The target is a hemerythrin-like domain-containing protein from unclassified Candidatus Epulonipiscium.

Target sequence: MIKWQDSYKVGIDMVDEQHKVLFDIVIQTEHILNQYAYDKYDSIIELLQKLKEYTIFHFEQEEEIMIKANYNKFFEHKVLHTDFIEKLEELVGGVDIQTDDEVIKNILIFLIEWLTEHILKVDKNMAKKISDI

Starting sequence of the 87-residue minibinder: QSSSSLSKSAKRTFEYFLEYAKYKGAKEVLKDFADFLKKQGKTEALELLEEYLKNPKVDVEEYFEYVADYLDDPEEFAEAMKDFVDQ

Every structure and every change in binding described here comes from a computational model, and none is measured.

## Mutant 1: position 8

With glutamate in place of the binder's Lys8, predicted affinity for the target is lower than that of the starting design. Lys8, on helix 1, forms a salt bridge with the target's Glu86, and the mutant cannot be placed on the target with confidence. Reversing the charge probably turns an attraction into a repulsion. The starting design remains the parent sequence, the best so far and the one on which the next edit is made.

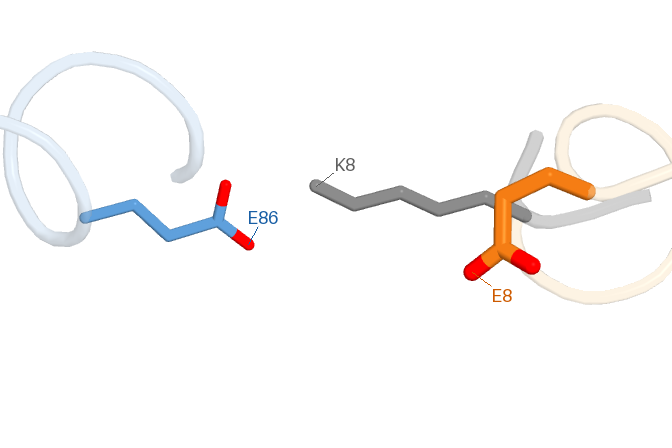
Glutamate (orange) in place of the binder's Lys8 (gray), with the target's Glu86 (blue). These views use one predicted model apiece and draw its polar contacts as dashes; the discussion ignores those that don't recur across predictions.

## Mutant 2: position 12

The binding prediction for lysine in place of Arg12 is a loss. In the parent sequence, this helix 1 arginine lies against the target's Thr82 and forms salt bridges with its Asp83 and Glu86. Lysine keeps the positive charge, yet no reliable binding mode emerges. The broad, forked tip of arginine may span the neighboring carboxylates in a way that a single amino group cannot.

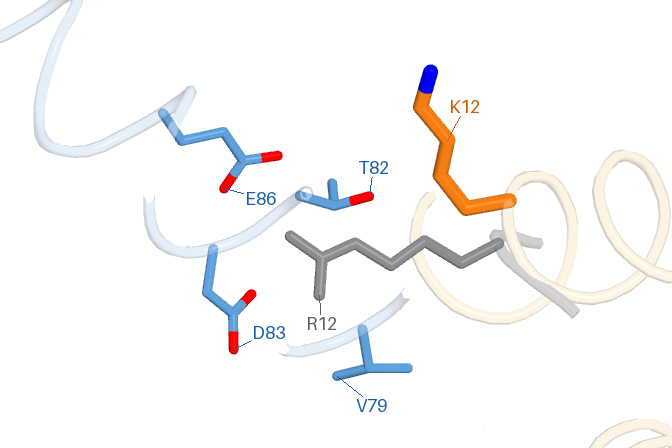
Lysine in place of Arg12, with target residues Val79, Thr82, Asp83 and Glu86.

## Mutant 3: position 86

As a result of leucine in place of the binder's Asp86, computed affinity is lost. Asp86, on helix 5, touches the target's Asn72, Lys73 and Phe75 and hydrogen-bonds to the backbone of its Phe74, Phe75 and Glu76. With leucine, the binder's placement becomes uncertain. A carboxylate suits the exposed backbone NH groups at the start of a helix, and leucine's inability to accept their hydrogen bonds may contribute to the loss.

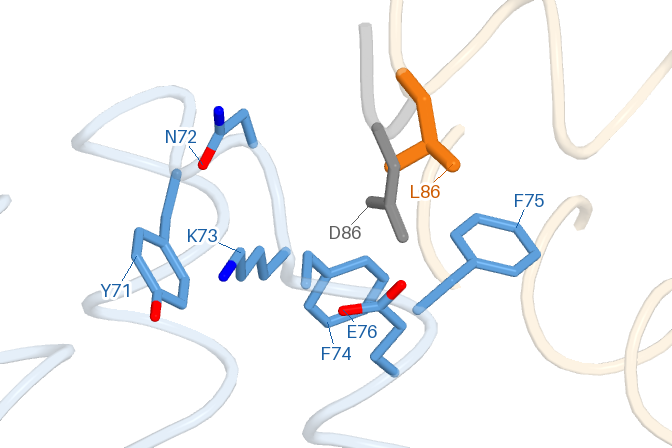
Leucine in place of Asp86, with the target's stretch from Tyr71 to Glu76.

## Mutant 4: position 82

With tyrosine in place of the binder's Lys82, modelled affinity is higher than that of the parent sequence. The lysine, on helix 5, rests against the target's Phe75. Tyrosine keeps that contact and adds a hydrogen bond to the backbone of the target's Glu76. An aromatic ring is plausibly a better partner for phenylalanine, with the hydroxyl supplying a polar anchor. This edit is carried forward.

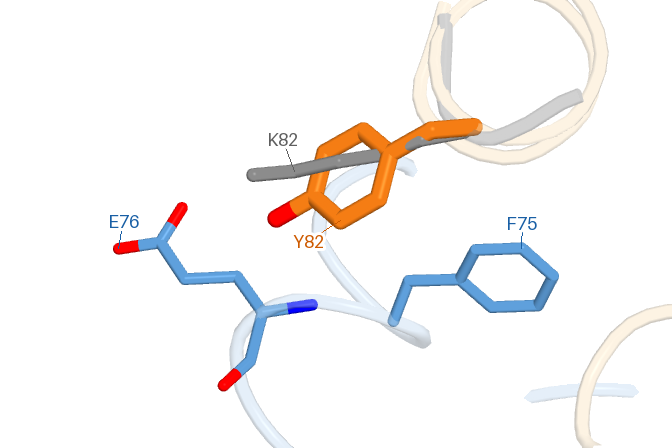
Tyrosine in place of Lys82, with the target's Phe75 and Glu76.

## Mutant 5: position 19

For glycine in place of Glu19, the prediction is a large loss of binding. Glu19, on binder helix 1, has mixed surroundings: it sits near the like-charged Glu63 of the target but forms a salt bridge with the target's Lys78. The glycine mutant yields no dependable complex. Losing the bridge probably outweighs any relief from repulsion, and glycine may also loosen the helix.

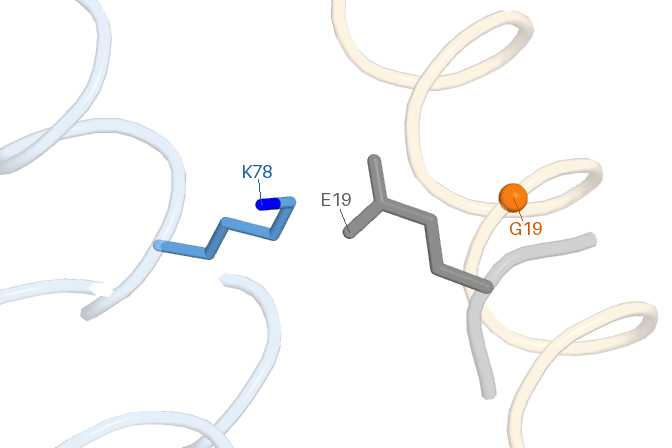
Glycine in place of Glu19, with the target's Lys78.

## Mutant 6: position 24

Putting methionine in place of Lys24 costs a great deal of predicted affinity. This helix 1 lysine leans on the target's Ile67 and hydrogen-bonds to its Asn70, a loop residue. Methionine offers a similarly long, flexible chain, but how the mutant docks is left unresolved. The missing amino group, which donates the hydrogen bond, is a likely reason.

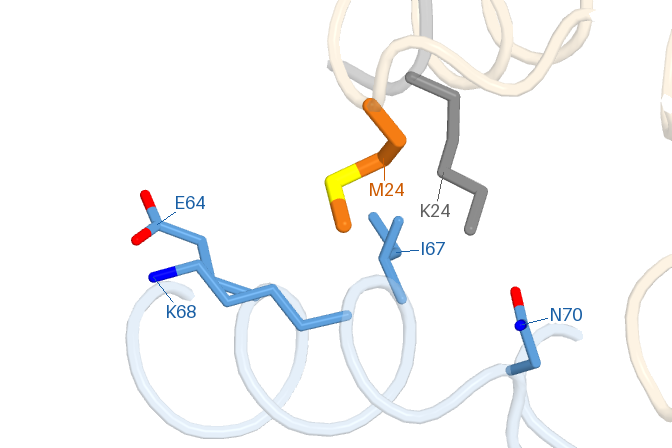
Methionine in place of Lys24, laid onto the parent sequence's pose, with target residues Glu64, Ile67, Lys68 and Asn70.

## Mutant 7: position 86

With asparagine in place of the binder's Asp86, expected affinity is far lower than that of the parent sequence. The aspartate fits against the target from Asn72 to Phe75 and hydrogen-bonds to the backbone from Phe74 to Glu76. Asparagine is almost the same shape, yet it gives no trustworthy arrangement of the two proteins. Taken with the leucine result, this suggests that the site depends on the charged carboxylate itself.

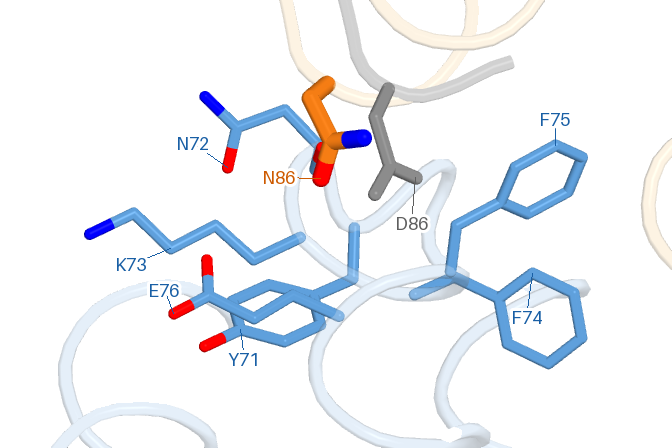
Asparagine in place of Asp86, with target residues Tyr71 through Glu76.

## Mutant 8: position 20

The computed binding call for phenylalanine in place of Tyr20 is essentially no change. From binder helix 1, either ring lies against the target's Ile67 and Phe74. The edit removes only the hydroxyl, so the ring appears to do the useful work here. The parent sequence keeps its tyrosine.

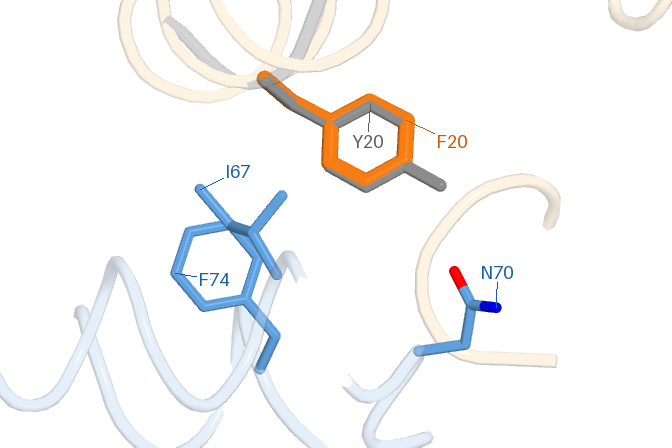
Phenylalanine in place of Tyr20, with the target's Ile67, Asn70 and Phe74.

## Mutant 9: position 12

As a result of tyrosine in place of the binder's Arg12, predicted affinity falls sharply. Arginine pairs with the target's Asp83 and Glu86, whereas the tyrosine mutant has no well-defined position on the target. Tyrosine is large and can donate a hydrogen bond, but it is neutral, which probably makes it a poor match for this acidic patch.

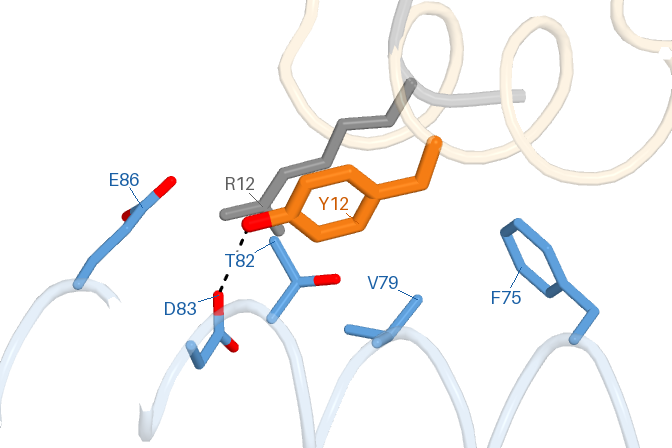
Tyrosine in place of Arg12, with target residues Phe75, Val79, Thr82, Asp83 and Glu86.

## Mutant 10: position 23

With aspartate in place of Tyr23, modelled affinity is far below that of the parent sequence. Tyr23, on binder helix 1, covers the target's Glu64, Ile67 and Lys68 and hydrogen-bonds to that lysine. The mutant's complex is too uncertain to read contacts from. Although aspartate could in principle pair with Lys68, a negative charge beside nonpolar Ile67 and acidic Glu64 is likely to be costly.

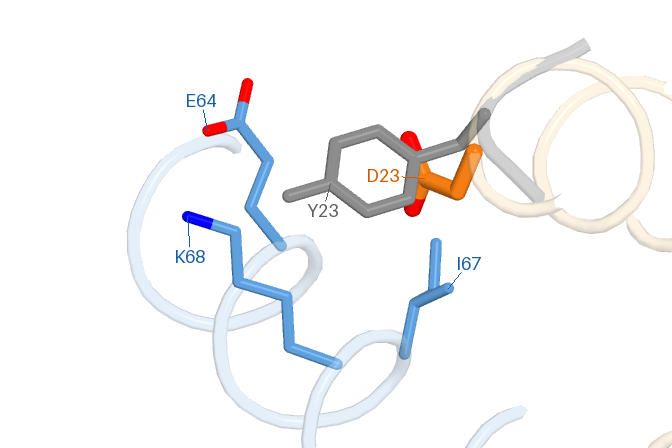
Aspartate in place of Tyr23, overlaid on the parent sequence's pose, with the target's Glu64, Ile67 and Lys68.

## Mutant 11: position 12

The prediction for isoleucine in place of the binder's Arg12 is a large loss of binding. A short, branched hydrocarbon cannot reproduce arginine's salt bridges to the target's Asp83 and Glu86, and no convincing interface is found. Both neutral replacements fall further behind their parent sequence than lysine does behind its own, which suggests that charge and arginine's geometry each matter.

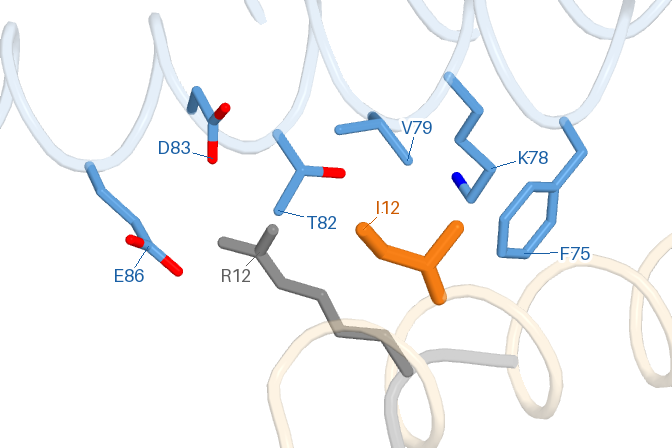
Isoleucine in place of Arg12, with target residues including Val79, Thr82, Asp83 and Glu86.

## Mutant 12: position 24

As a result of tryptophan in place of the binder's Lys24, much of the computed affinity is lost. Lysine reaches along the target's Ile67 to hydrogen-bond with Asn70, while the mutant cannot be reliably positioned. Tryptophan has ample nonpolar surface and an NH donor, but its rigid, neutral ring apparently cannot stand in for a flexible chain with a charged tip.

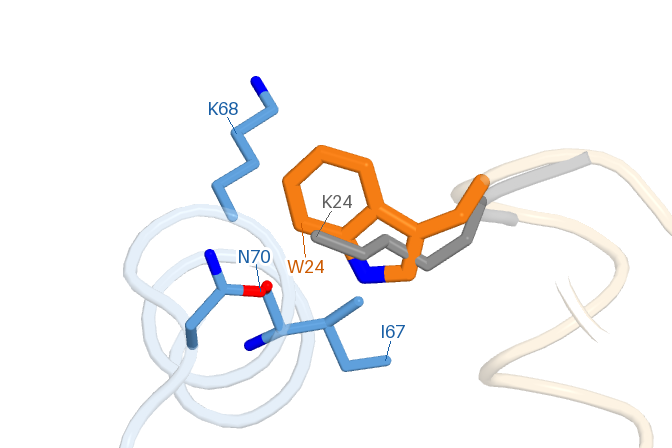
Tryptophan in place of Lys24, superimposed on the parent sequence's pose, with the target's Ile67, Lys68 and Asn70.

## Mutant 13: position 85

With isoleucine in place of Val85, predicted affinity is lower than that of the parent sequence. Both side chains touch the target's Phe75 from helix 5, and in the mutant the binder's Lys24 even gains a hydrogen bond to the backbone of the target's Ile67. The contacts do not explain the loss, though there may be little room for the extra carbon.

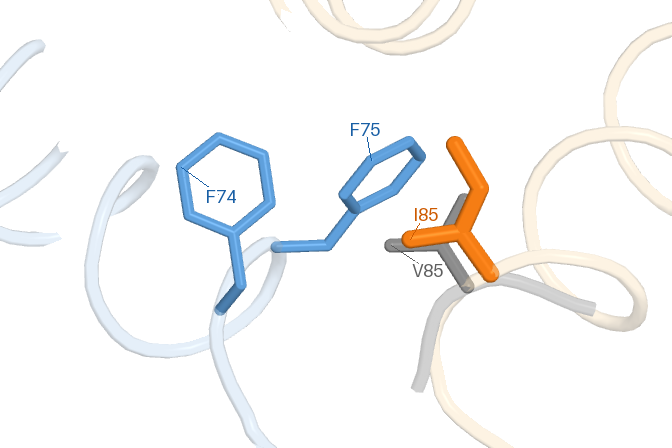
Isoleucine in place of Val85, with the target's Phe74 and Phe75.

## Mutant 14: position 23

The modelled binding call for valine in place of the binder's Tyr23 is a gain. Valine stays against the target's Ile67 and Lys68 but gives up the contact with Glu64 and the hydrogen bond to Lys68, so the contacts alone do not account for the improvement. Considered alongside aspartate, the result suggests that a small side chain suits this spot provided it is nonpolar. Val23 joins Tyr82 in the parent sequence.

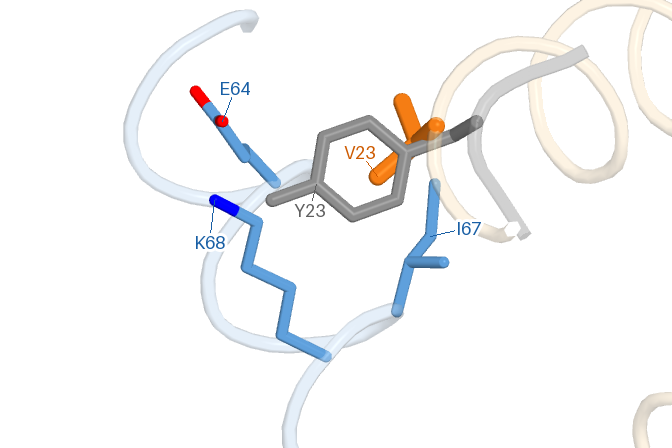
Valine in place of Tyr23, with target residues Glu64, Ile67 and Lys68.

## Mutant 15: position 24

Putting serine in place of the binder's Lys24 causes a steep drop in expected affinity. Lysine's contact with the target's Ile67 and hydrogen bond to Asn70 give way to an ill-defined complex. Serine can form hydrogen bonds but is probably too short. Together with methionine and tryptophan, it points to a need for both reach and a positively charged donor.

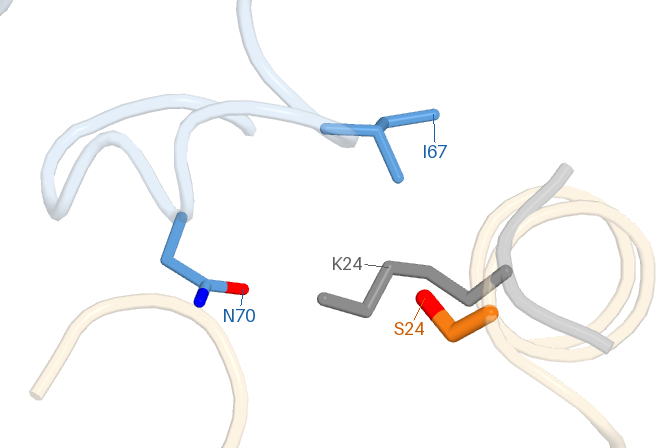
Serine in place of Lys24, with the target's Ile67 and Asn70.

## Mutant 16: position 13

With tyrosine in place of Thr13, predicted affinity is far higher than that of the parent sequence. Both residues meet the target's Phe75 from helix 1, but the aromatic ring presumably covers it more fully. Nearby, the binder's Tyr16 gains a hydrogen bond to the backbone of the target's Lys78, and the binder's Tyr82 now rests against the target's Glu76. A closer fit across this region may therefore share in the gain. The edit is carried forward.

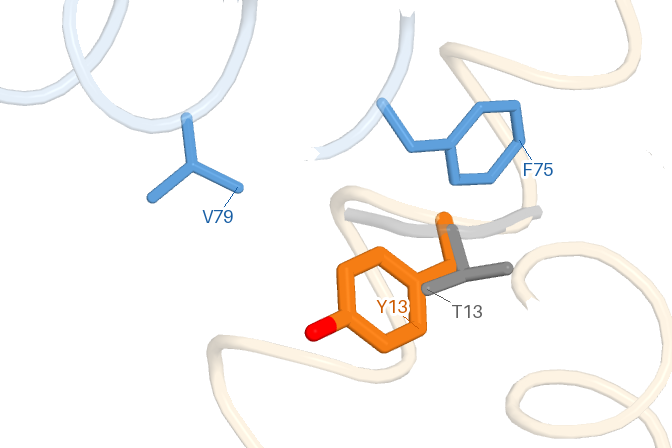
Tyrosine in place of Thr13, with the target's Phe75 and Val79.

## Mutant 17: position 85

For phenylalanine in place of the binder's Val85, the computed outcome is a large loss of binding. In the current parent sequence, valine touches both Phe74 and Phe75 of the target, while the new ring meets only Phe75. The binder's Asp86 gains a salt bridge with the target's Lys73 but loses touch with Asn72, and the contacts that Tyr16 and Tyr82 gain in the previous mutant disappear. As with isoleucine, a larger side chain fares worse, perhaps because it wedges the surfaces apart. Val85 stays.

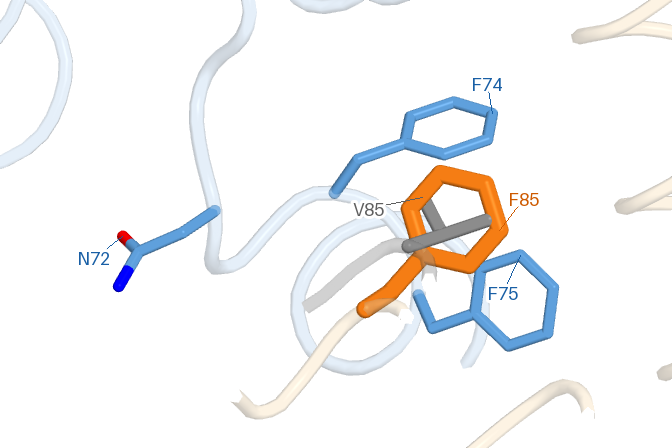
Phenylalanine in place of Val85, with target residues Asn72, Phe74 and Phe75.

## What the target asks of a binder

The best design has tyrosine in place of Thr13, valine in place of Tyr23 and tyrosine in place of Lys82. Its interface is modelled with confidence, and it is predicted to bind far better than the starting design.

Final sequence: QSSSSLSKSAKRYFEYFLEYAKVKGAKEVLKDFADFLKKQGKTEALELLEEYLKNPKVDVEEYFEYVADYLDDPEEFAEAMYDFVDQ

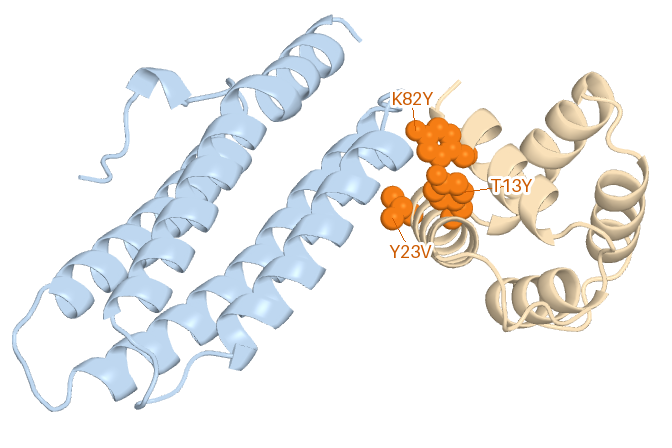
The whole final complex, with the target in pale blue, the binder in pale orange and the side chains that differ from the start as orange spheres.

The predictions favor a binder whose helices 1 and 5 surround the target's Phe75 with aromatic side chains. Tyrosine helps at binder position 82 and especially at 13, joining Tyr16 and Phe17, which also touch Phe75 but are not tested by any edit. Beside this cluster, binder position 20 accepts either tyrosine or phenylalanine against the target's Ile67 and Phe74. Compact, nonpolar valine is the preferred residue among those tried at binder positions 23 and 85.

Around this nonpolar center, the predictions favor specific charged residues on the binder: Lys8 for the target's Glu86, Arg12 for its Asp83 and Glu86, Glu19 for its Lys78, Lys24 for its Ile67 and Asn70, and Asp86 for its backbone from Phe74 to Glu76. They disfavor reversing or removing these charges, even by so mild an edit as asparagine in place of Asp86, and at position 12 lysine is no substitute for arginine. They also argue against aspartate at binder position 23 and added bulk at position 85.